Interviewer: The target is actin-related protein 2/3 complex subunit 3, from Sauria: MPAYHSTLMDSDTKLIGNMALLPIRSQFKGPAPRETKDTDIIDEAIYYFKANVFFKNYEIKNEADRTLIYVTLYISECLKKLQKCNSKGQGEKEMYTLGITNFPIPGEPGFPLNAIYAKPANKQEEEVMRAYLQQLRQETGLRLCDKVFDPQSDKPSKWWICFVKRQFMNKSLSGPGQ

The starting design is a 71-residue minibinder: DPEEFLKELLEIYKGFPPDEQLKNMEAIKEMFLEDFADDDGEDSEELKKLEKAFKKMIKKIRKKMKKEKKQ

This is the structural model for those sequences.
Amino acid sequence: MPAYHSTLMDSDTKLIGNMALLPIRSQFKGPAPRETKDTDIIDEAIYYFKANVFFKNYEIKNEADRTLIYVTLYISECLKKLQKCNSKGQGEKEMYTLGITNFPIPGEPGFPLNAIYAKPANKQEEEVMRAYLQQLRQETGLRLCDKVFDPQSDKPSKWWICFVKRQFMNKSLSGPGQ
Amino acid sequence: DPEEFLKELLEIYKGFPPDEQLKNMEAIKEMFLEDFADDDGEDSEELKKLEKAFKKMIKKIRKKMKKEKKQ
């Protein structure tokens, strides 16, 4: 069953656990390498979200797909918050708060996909992984506000919010009922 | 505009087999019909326009599948 898979893995890509440490364009400090190209993993996840969010089963082809999965799950968390916002400015404030929220990382209780993600090998790798995932969250939330809010109404577009009830891989970063 | 939204979805699904395109379009249609019915029952004309646009799109995909099965 064809789902979208990341095309950004190459031979020089570093790993953190079994997840690709992919470059991003970011205004936020963190361990991600700087991406100089126009498209990064966050752009990939946002563009294909409306296709991938329907898949309950997703076959991982390489370590970049694990990064794609994480960002895709986080987009769902963003949409849950953004649906309640009354302006883009409120949305941006909510996304700053959500981005620094302490979500579980691979290996911790509450991380939804521990069976297919490797935990950090040591404390240093854990700190890098946590910082990388936070950097991904901060950048994703900021970019989503530019996509989700209708510039004429300043309200969240129903063409994004309609996916709030969909649950990629039947998983959530916040878990059921949170 | 419903038709512009559907064009966006078609572009995303462009590389998928027609049967997967059909499955995804049916699921999205049902999601929108459910959301509009639950929200507040407003603008039944917009809901009818959206449903009609989905049905038209689904017919195109089915026609494409029938043509491909002949070859």
């Amino acid at each position: 069953m064809p789902a979208y898979h990341s095309t950004l893995m190459d031979s020089d890509t570093k790993l953190i656990g079994n997840m690709a440490l992919l470059p991003i364009r970011s205004q936020f400090k963190g361990p991600a390498p700087r991406e100089t190209k126009d498209t990064d993993i966050i752009d990939e996840a946002i563009y294909y979200f409306k296709a991938n969010v329907f898949f309950k089963n997703y076959e991982i082809k390489n370590e970049a797909d694990r990064t794609l999965i994480y960002v895709t799950l986080y987009i769902s968390e963003c949409l849950k918050k953004l649906q309640k916002c009354n302006s883009k400015g409120q949305g941006e404030k909510e996304m700053y708060t959500l981005g620094i929220t302490n979500f579980p990382i691979p290996g911790e209780p509450g991380f939804p996909l521990n069976a297919i993600y490797a935990k950090p090998a040591n404390k240093q790798e854990e700190e890098v992984m946590r910082a990388y995932l936070q950097q991904l969250r901060q950048e994703t939330g900021l970019r989503l506000c530019d996509k989700v809010f209708d510039p004429q109404s300043d309200k969240p577009s129903k063409w994004w919010i309609c996916f709030v009830k969909r649950q990629f891989m039947n998983k959530s970063l916040s878990g059921p009922g949170q | 505009d419903p038709e512009e939204f559907l064009k966006e979805l078609l572009e995303i699904y462009k590389g998928f087999p027609p049967d997967e395109q059909l499955k995804n379009m049916e699921a999205i249609k049902e999601m929108f019909l459910e959301d509009f019915a639950d929200d507040d029952g407003e603008d039944s004309e917009e809901l009818k326009k959206l449903e009609k646009a989905f049905k038209k799109m689904i017919k195109k995909i089915r026609k494409k599948m029938k043509k491909e099965k002949k070859q």

Where do they meet?

Designer: The binder's first helix lies against target Tyr47, Lys50, Ala51, Trp159 and Phe163, and the following loop meets the target's N-terminus. Its second helix covers target Phe54 and Cys162, and its third reaches target Lys158. Every structure and binding effect described here is computed, not measured.

Interviewer: Is the binder's Glu11Trp variant a weaker or stronger partner for the target?

Designer: Neither, by prediction. Binder Glu11, in the first helix, only grazes target Tyr47. Tryptophan rests against that ring, but the added contact brings no clear benefit, so glutamate stays.

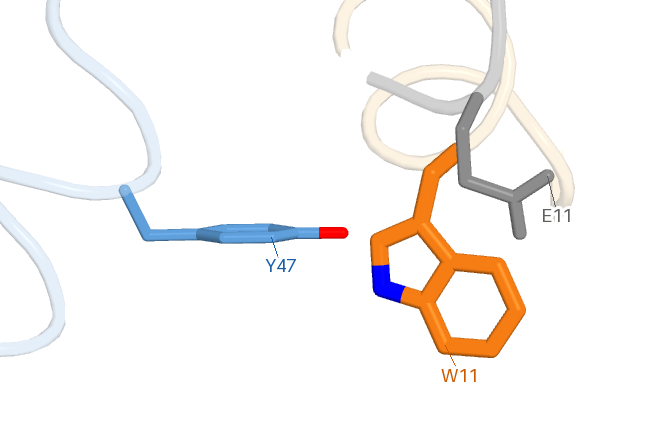
Glu11Trp beside target Tyr47, with the old side chain gray, the new one orange and target residues blue. The close-ups each come from a single predicted structure, whose polar contacts are dashed; the description keeps to bonds found in a majority of the models.

Interviewer: Would Glu8Asp bind more weakly than the running best, or more strongly?

Designer: Probably neither; the predictions are roughly equal. Aspartate keeps the charge but is one carbon shorter, and it loses the first helix's salt bridge to target Lys50. That bridge seems dispensable. The replacement is not kept.

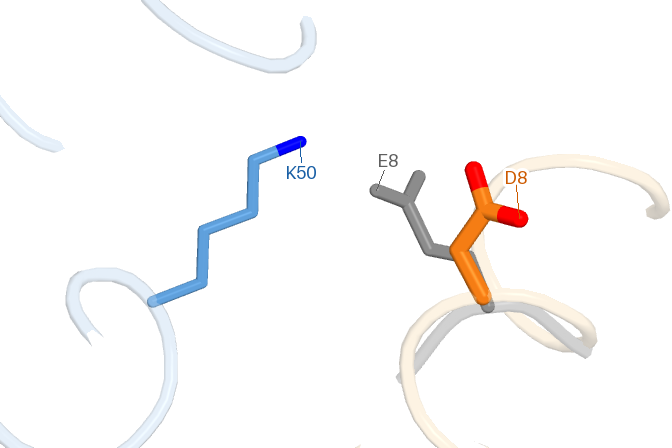
Glu8Asp with target Lys50.

Interviewer: Suppose Ile12Ser + Ile28Pro + Glu46Asp goes in. What happens to binding?

Designer: Predicted binding decreases, so the starting design stands. Originally, binder Ile12 touches target Tyr47, Ile28 touches target Phe54, and Glu46 pairs with target Lys158. The variant cannot be placed reliably. Serine removes hydrophobic surface and proline may disrupt the second helix, but no single replacement can be blamed.

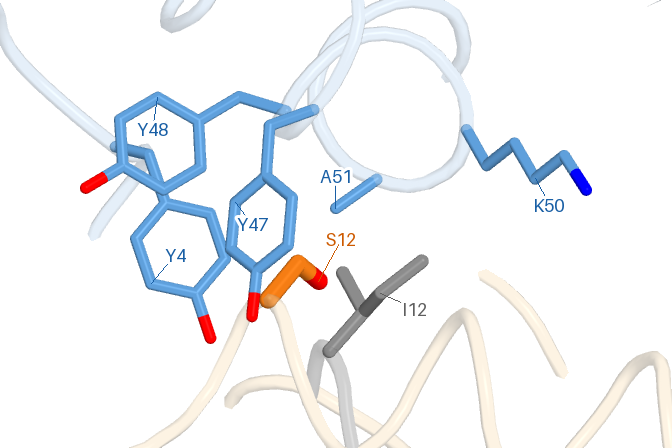
Ile12Ser among target Tyr4, Tyr47, Tyr48, Lys50 and Ala51.

Interviewer: True or false: with Phe16Asn, the binder no longer binds as well as the running best.

Designer: False; it is predicted to bind about as well. The loop's phenylalanine lies on target Pro2 and Ala3, whereas asparagine merely brushes target Pro2 and Tyr4. The ring apparently adds little at this stage, though it stays.

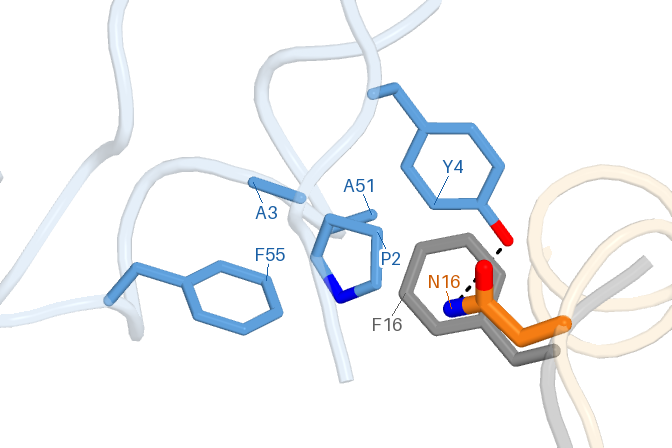
Phe16Asn near target Pro2, Ala3 and Tyr4.

Interviewer: Does Ala27Gly make a weaker or stronger partner?

Designer: Apparently neither, as modelled. Neither residue at this second-helix position holds a lasting contact with the target, and alanine remains.

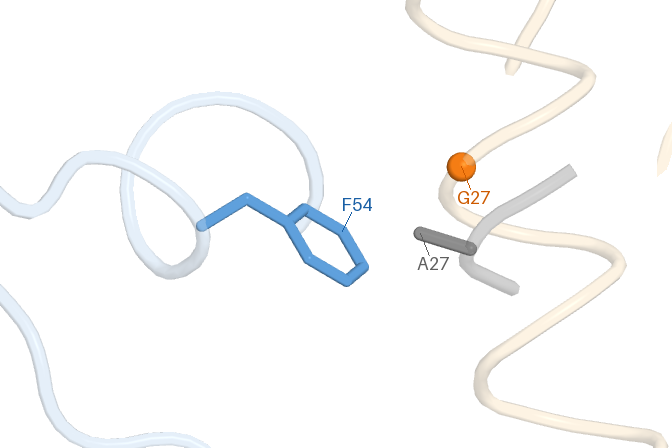
Ala27Gly near target Phe54.

Interviewer: Would Phe16Leu + Phe32Leu weaken binding or strengthen it?

Designer: The prediction is roughly level, so the pair is set aside. In the loop, Leu16 keeps target Pro2 but loses Ala3. In the second helix, Leu32 keeps target Cys162 but loses Trp159. Binder Phe36 now meets that tryptophan, perhaps compensating.

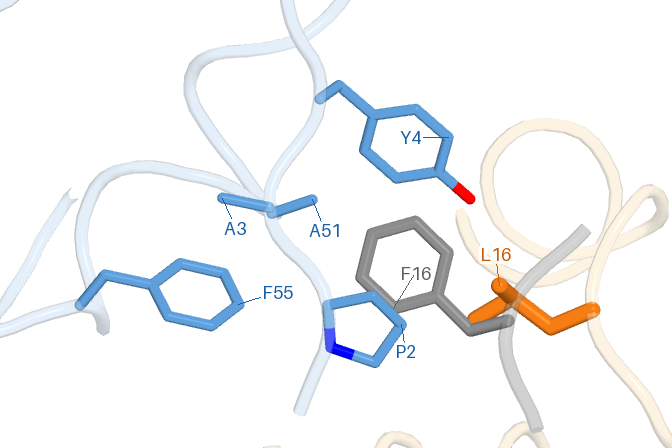
Phe16Leu with target Pro2, Ala3 and Tyr4.

Interviewer: What happens to binding with Tyr13His?

Designer: Predicted binding increases greatly, and this becomes the running best. Both side chains sit on target Ala51 from the first helix, so the differences lie around them. Binder Phe16 leaves target Pro2 and gains Ala51, while binder Asn24 hydrogen-bonds to the backbone of target Ala51 and touches target Phe54. The smaller ring may let its neighbors settle closer.

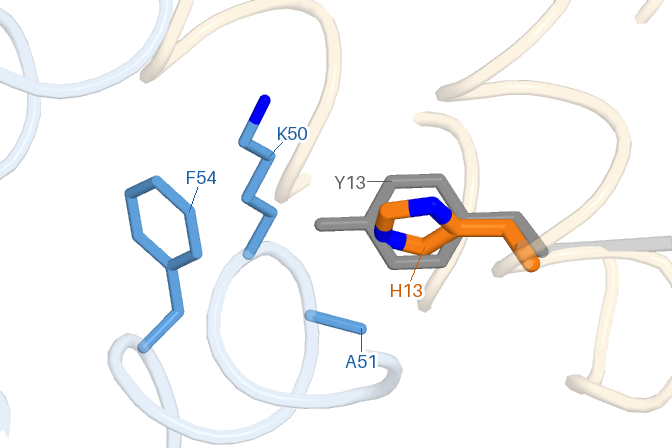
Tyr13His with target Lys50, Ala51 and Phe54.

Interviewer: True or false: Glu8Gln + Ile12Trp + Glu20Met binds less well than the running best.

Designer: True, far less well by prediction, and it is dropped. Beforehand, binder Glu8 pairs with target Lys50, Ile12 nestles against target Tyr47 and Tyr48, and Glu20, in the second helix, touches target Pro2. Afterward, no trustworthy arrangement emerges. Tryptophan may be too bulky there, but its effect is not isolated.

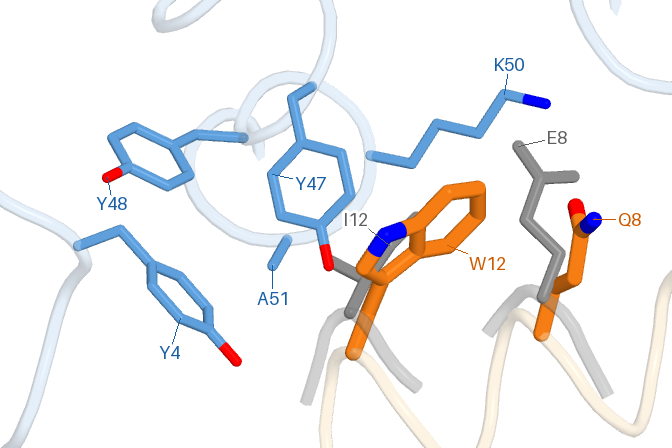
Ile12Trp and Glu8Gln near target Tyr47, Tyr48 and Lys50.

Interviewer: Is the Phe5Gln variant a weaker or stronger partner?

Designer: Weaker, the prediction suggests, so phenylalanine stays. From the first helix, its ring contacts target Lys50, Trp159 and Phe163, while glutamine retains only Trp159. Binder Glu8 loses its salt bridge and Asn24 its hydrogen bond. Binder Leu6 and Leu9 reach target Trp159, and Asp39 pairs with target Lys158, seemingly without making up the loss.

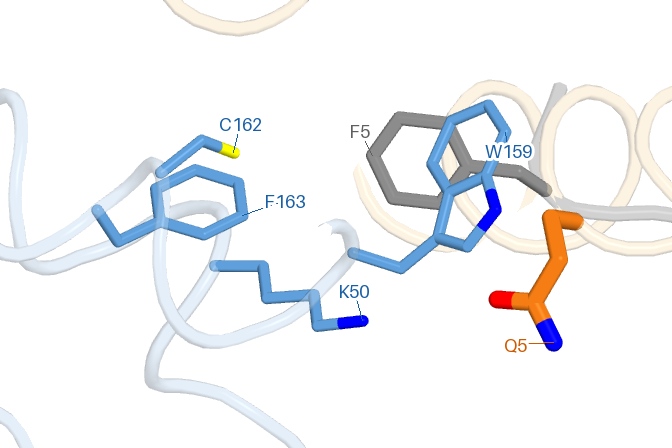
Phe5Gln with target Lys50, Trp159 and Phe163.

Interviewer: Would Phe16Leu alone bind more weakly than the running best, or more strongly?

Designer: More strongly, it is predicted, and it joins His13 in the running best. Leucine gives up target Ala51 but keeps Ala3, Tyr4 and Phe55. The backbones of binder Ile12 and Gly15 gain hydrogen bonds to target Tyr4. A smaller hydrophobic side chain may help the loop fit in this setting.

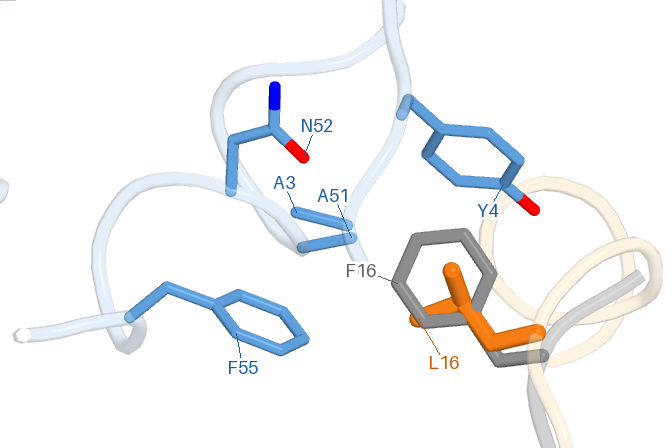
Phe16Leu among target Ala3, Tyr4, Ala51 and Phe55.

Interviewer: If His13Asp is introduced, what happens to binding?

Designer: Computed binding falls sharply, so histidine stays. Aspartate loses target Ala51 and scarcely reaches Tyr4. Binder Leu9 and Ile12 come off target Lys50, and binder Gly15 loses its hydrogen bond. A short, charged group probably suits this packed spot poorly, whereas histidine fills it without tyrosine's bulk.

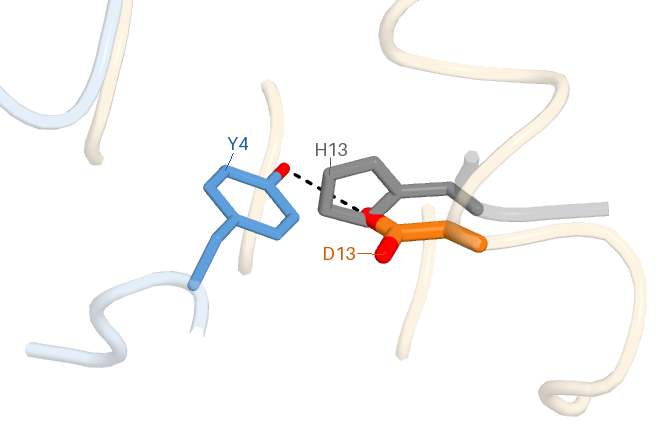
His13Asp near target Tyr4, with the old binder laid onto the new pose.

Interviewer: True or false: with Phe5Gln on the present running best, binding suffers.

Designer: False; this time it is expected to bind about as well, though it is not adopted. Glutamine again keeps target Trp159 and loses Phe163. Binder Glu8 and Glu46 lose their salt bridges, while binder Leu6 and Leu50 gain target Trp159. The contacts do not clearly explain why the cost disappears with Leu16 present.

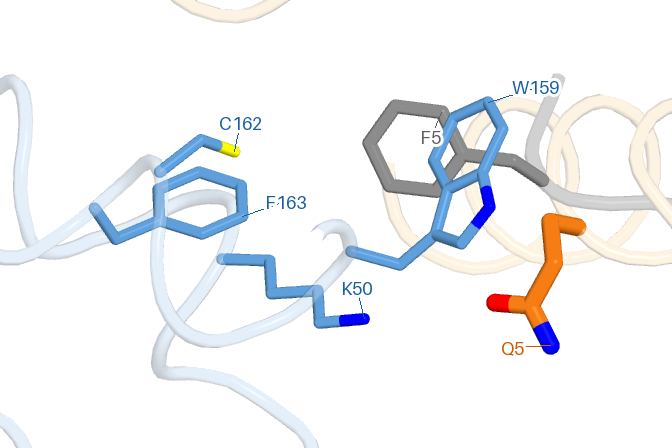
Phe5Gln beside target Trp159, Cys162 and Phe163.

Interviewer: Is Ala27Gln a weaker or stronger partner?

Designer: Neither, going by the prediction. Binder Ala27 by now touches target Phe54, and glutamine does the same. Its length finds no new partner, and alanine stays.

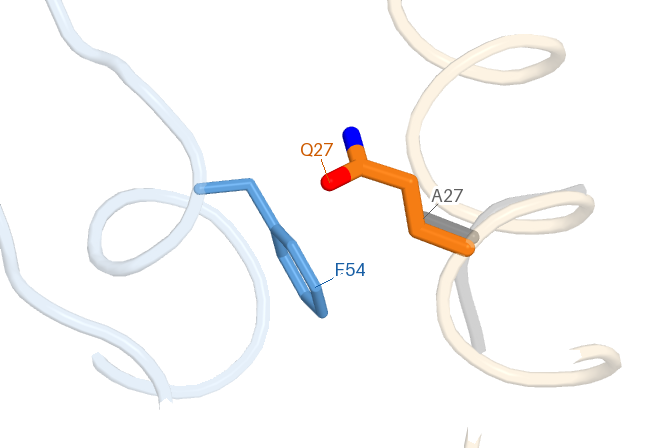
Ala27Gln beside target Phe54.

Interviewer: Would Phe5Gln + Phe32Leu + Asp35Val bind more weakly or more strongly?

Designer: More strongly, as computed, and all three carry forward. Gln5 keeps only target Trp159. In the second helix, Leu32 holds target Trp159 and Cys162 and adds Lys158, while Val35 lies on target Lys158 and Cys162, where aspartate has no stable contact. Binder Glu34 also pairs with target Lys165, and His13 hydrogen-bonds to the backbone of target Lys50. Valine plausibly suits the cysteine and the lysine's hydrocarbon stem, but it is never tried alone, so the credit belongs to the group.

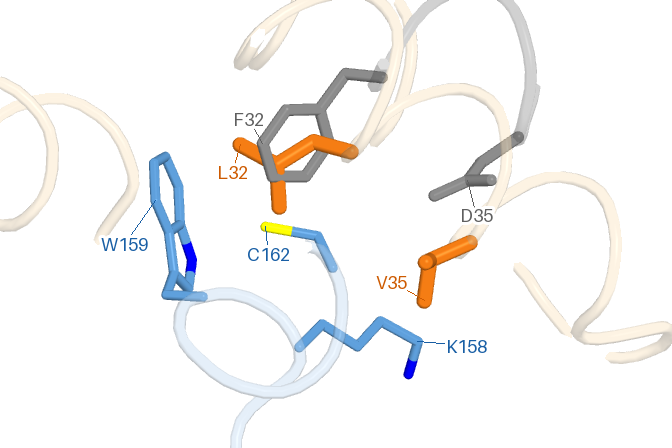
Phe32Leu and Asp35Val with target Lys158, Trp159 and Cys162.

Interviewer: What happens if Ala27Gln goes into that design?

Designer: Predicted binding stays put. Either side chain again rests on target Phe54, so extra length still seems to offer nothing, and alanine is retained.

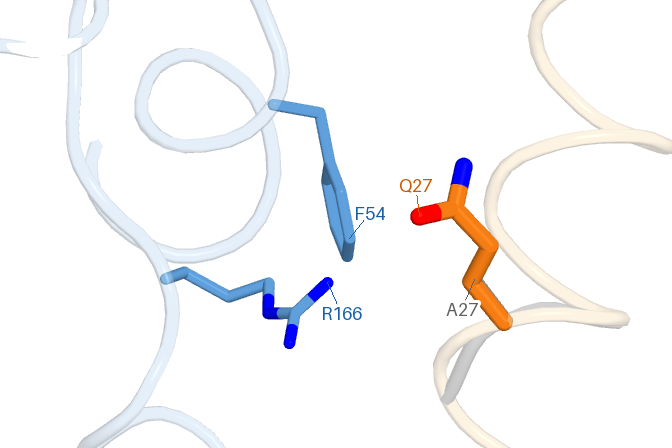
Ala27Gln with target Phe54 and Arg166.

Interviewer: True or false: Lys67Ala falls short of the running best.

Designer: False; modelled binding is about equal. This third-helix position lies away from the target with either side chain. Lysine stays.

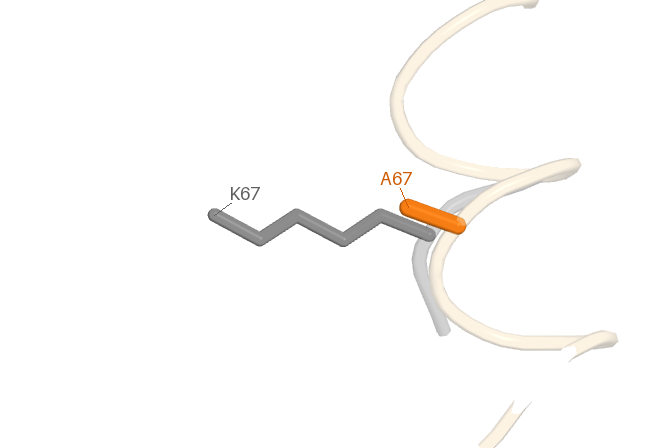
Lys67Ala, with no target residue close enough to draw.

Interviewer: Is Pro2Val + Ser44Pro a weaker or stronger partner?

Designer: Stronger, by prediction, and both are kept. At the start of the first helix, valine settles against target Trp159, which proline only skims. Position 44, in the third helix, has no persistent target contact before or after, but nearby binder Glu42 gains packing and a salt bridge with target Lys158. Pro44 may steer the adjoining loop, though the two replacements' effects cannot be separated.

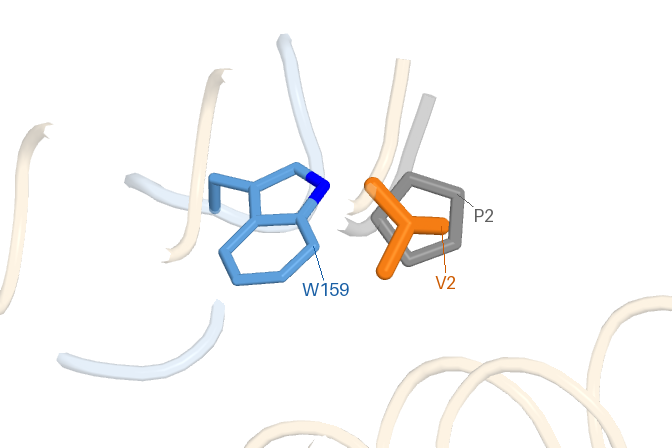
Pro2Val beside target Trp159.

Interviewer: Which design comes out best overall?

Designer: That one, carrying Pro2Val + Phe5Gln + Tyr13His + Phe16Leu + Phe32Leu + Asp35Val + Ser44Pro. Its interface is confidently modelled, and it is predicted to bind far better than the start.

Its sequence is: DVEEQLKELLEIHKGLPPDEQLKNMEAIKEMLLEVFADDDGEDPEELKKLEKAFKKMIKKIRKKMKKEKKQ

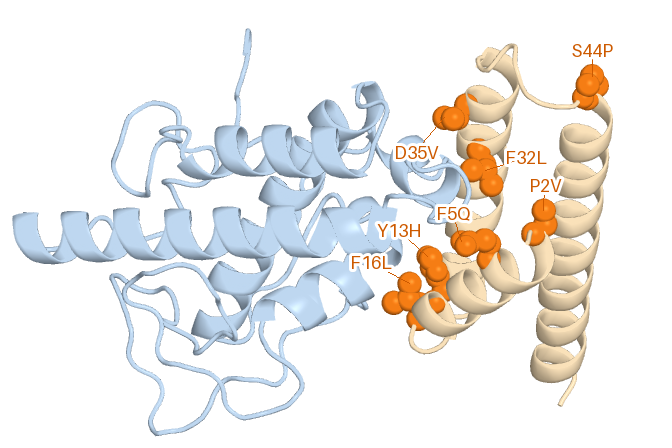
The whole final complex, with the target pale blue, the binder pale orange and side chains that differ from the start as orange spheres.

Interviewer: What does this target want from a binder?

Designer: The predictions favor a close fit around target Lys50 and Ala51. That means histidine at binder position 13, far ahead of tyrosine or aspartate, with Ile12 on target Tyr47. Alongside His13, they favor leucine at 16 against target Tyr4 and Phe55, with the nearby binder backbone hydrogen-bonding to that tyrosine.

They also favor largely aliphatic cover elsewhere: binder Val2, Leu6, Leu9 and Leu32 around target Trp159, Val35 on target Lys158 and Cys162, and Ile28 and Met31 over target Phe54 and Phe163. Acidic binder residues at 34, 39 and 42 meet target Lys165 and Lys158. Support for these comes from grouped replacements or modelled contacts alone.

The predictions argue against aspartate at 13 and, less certainly, serine or tryptophan at 12 and proline at 28. The replacements tried at 11, 27 and 67 gain nothing, and whether binder Phe5 can be spared depends on the rest of the design.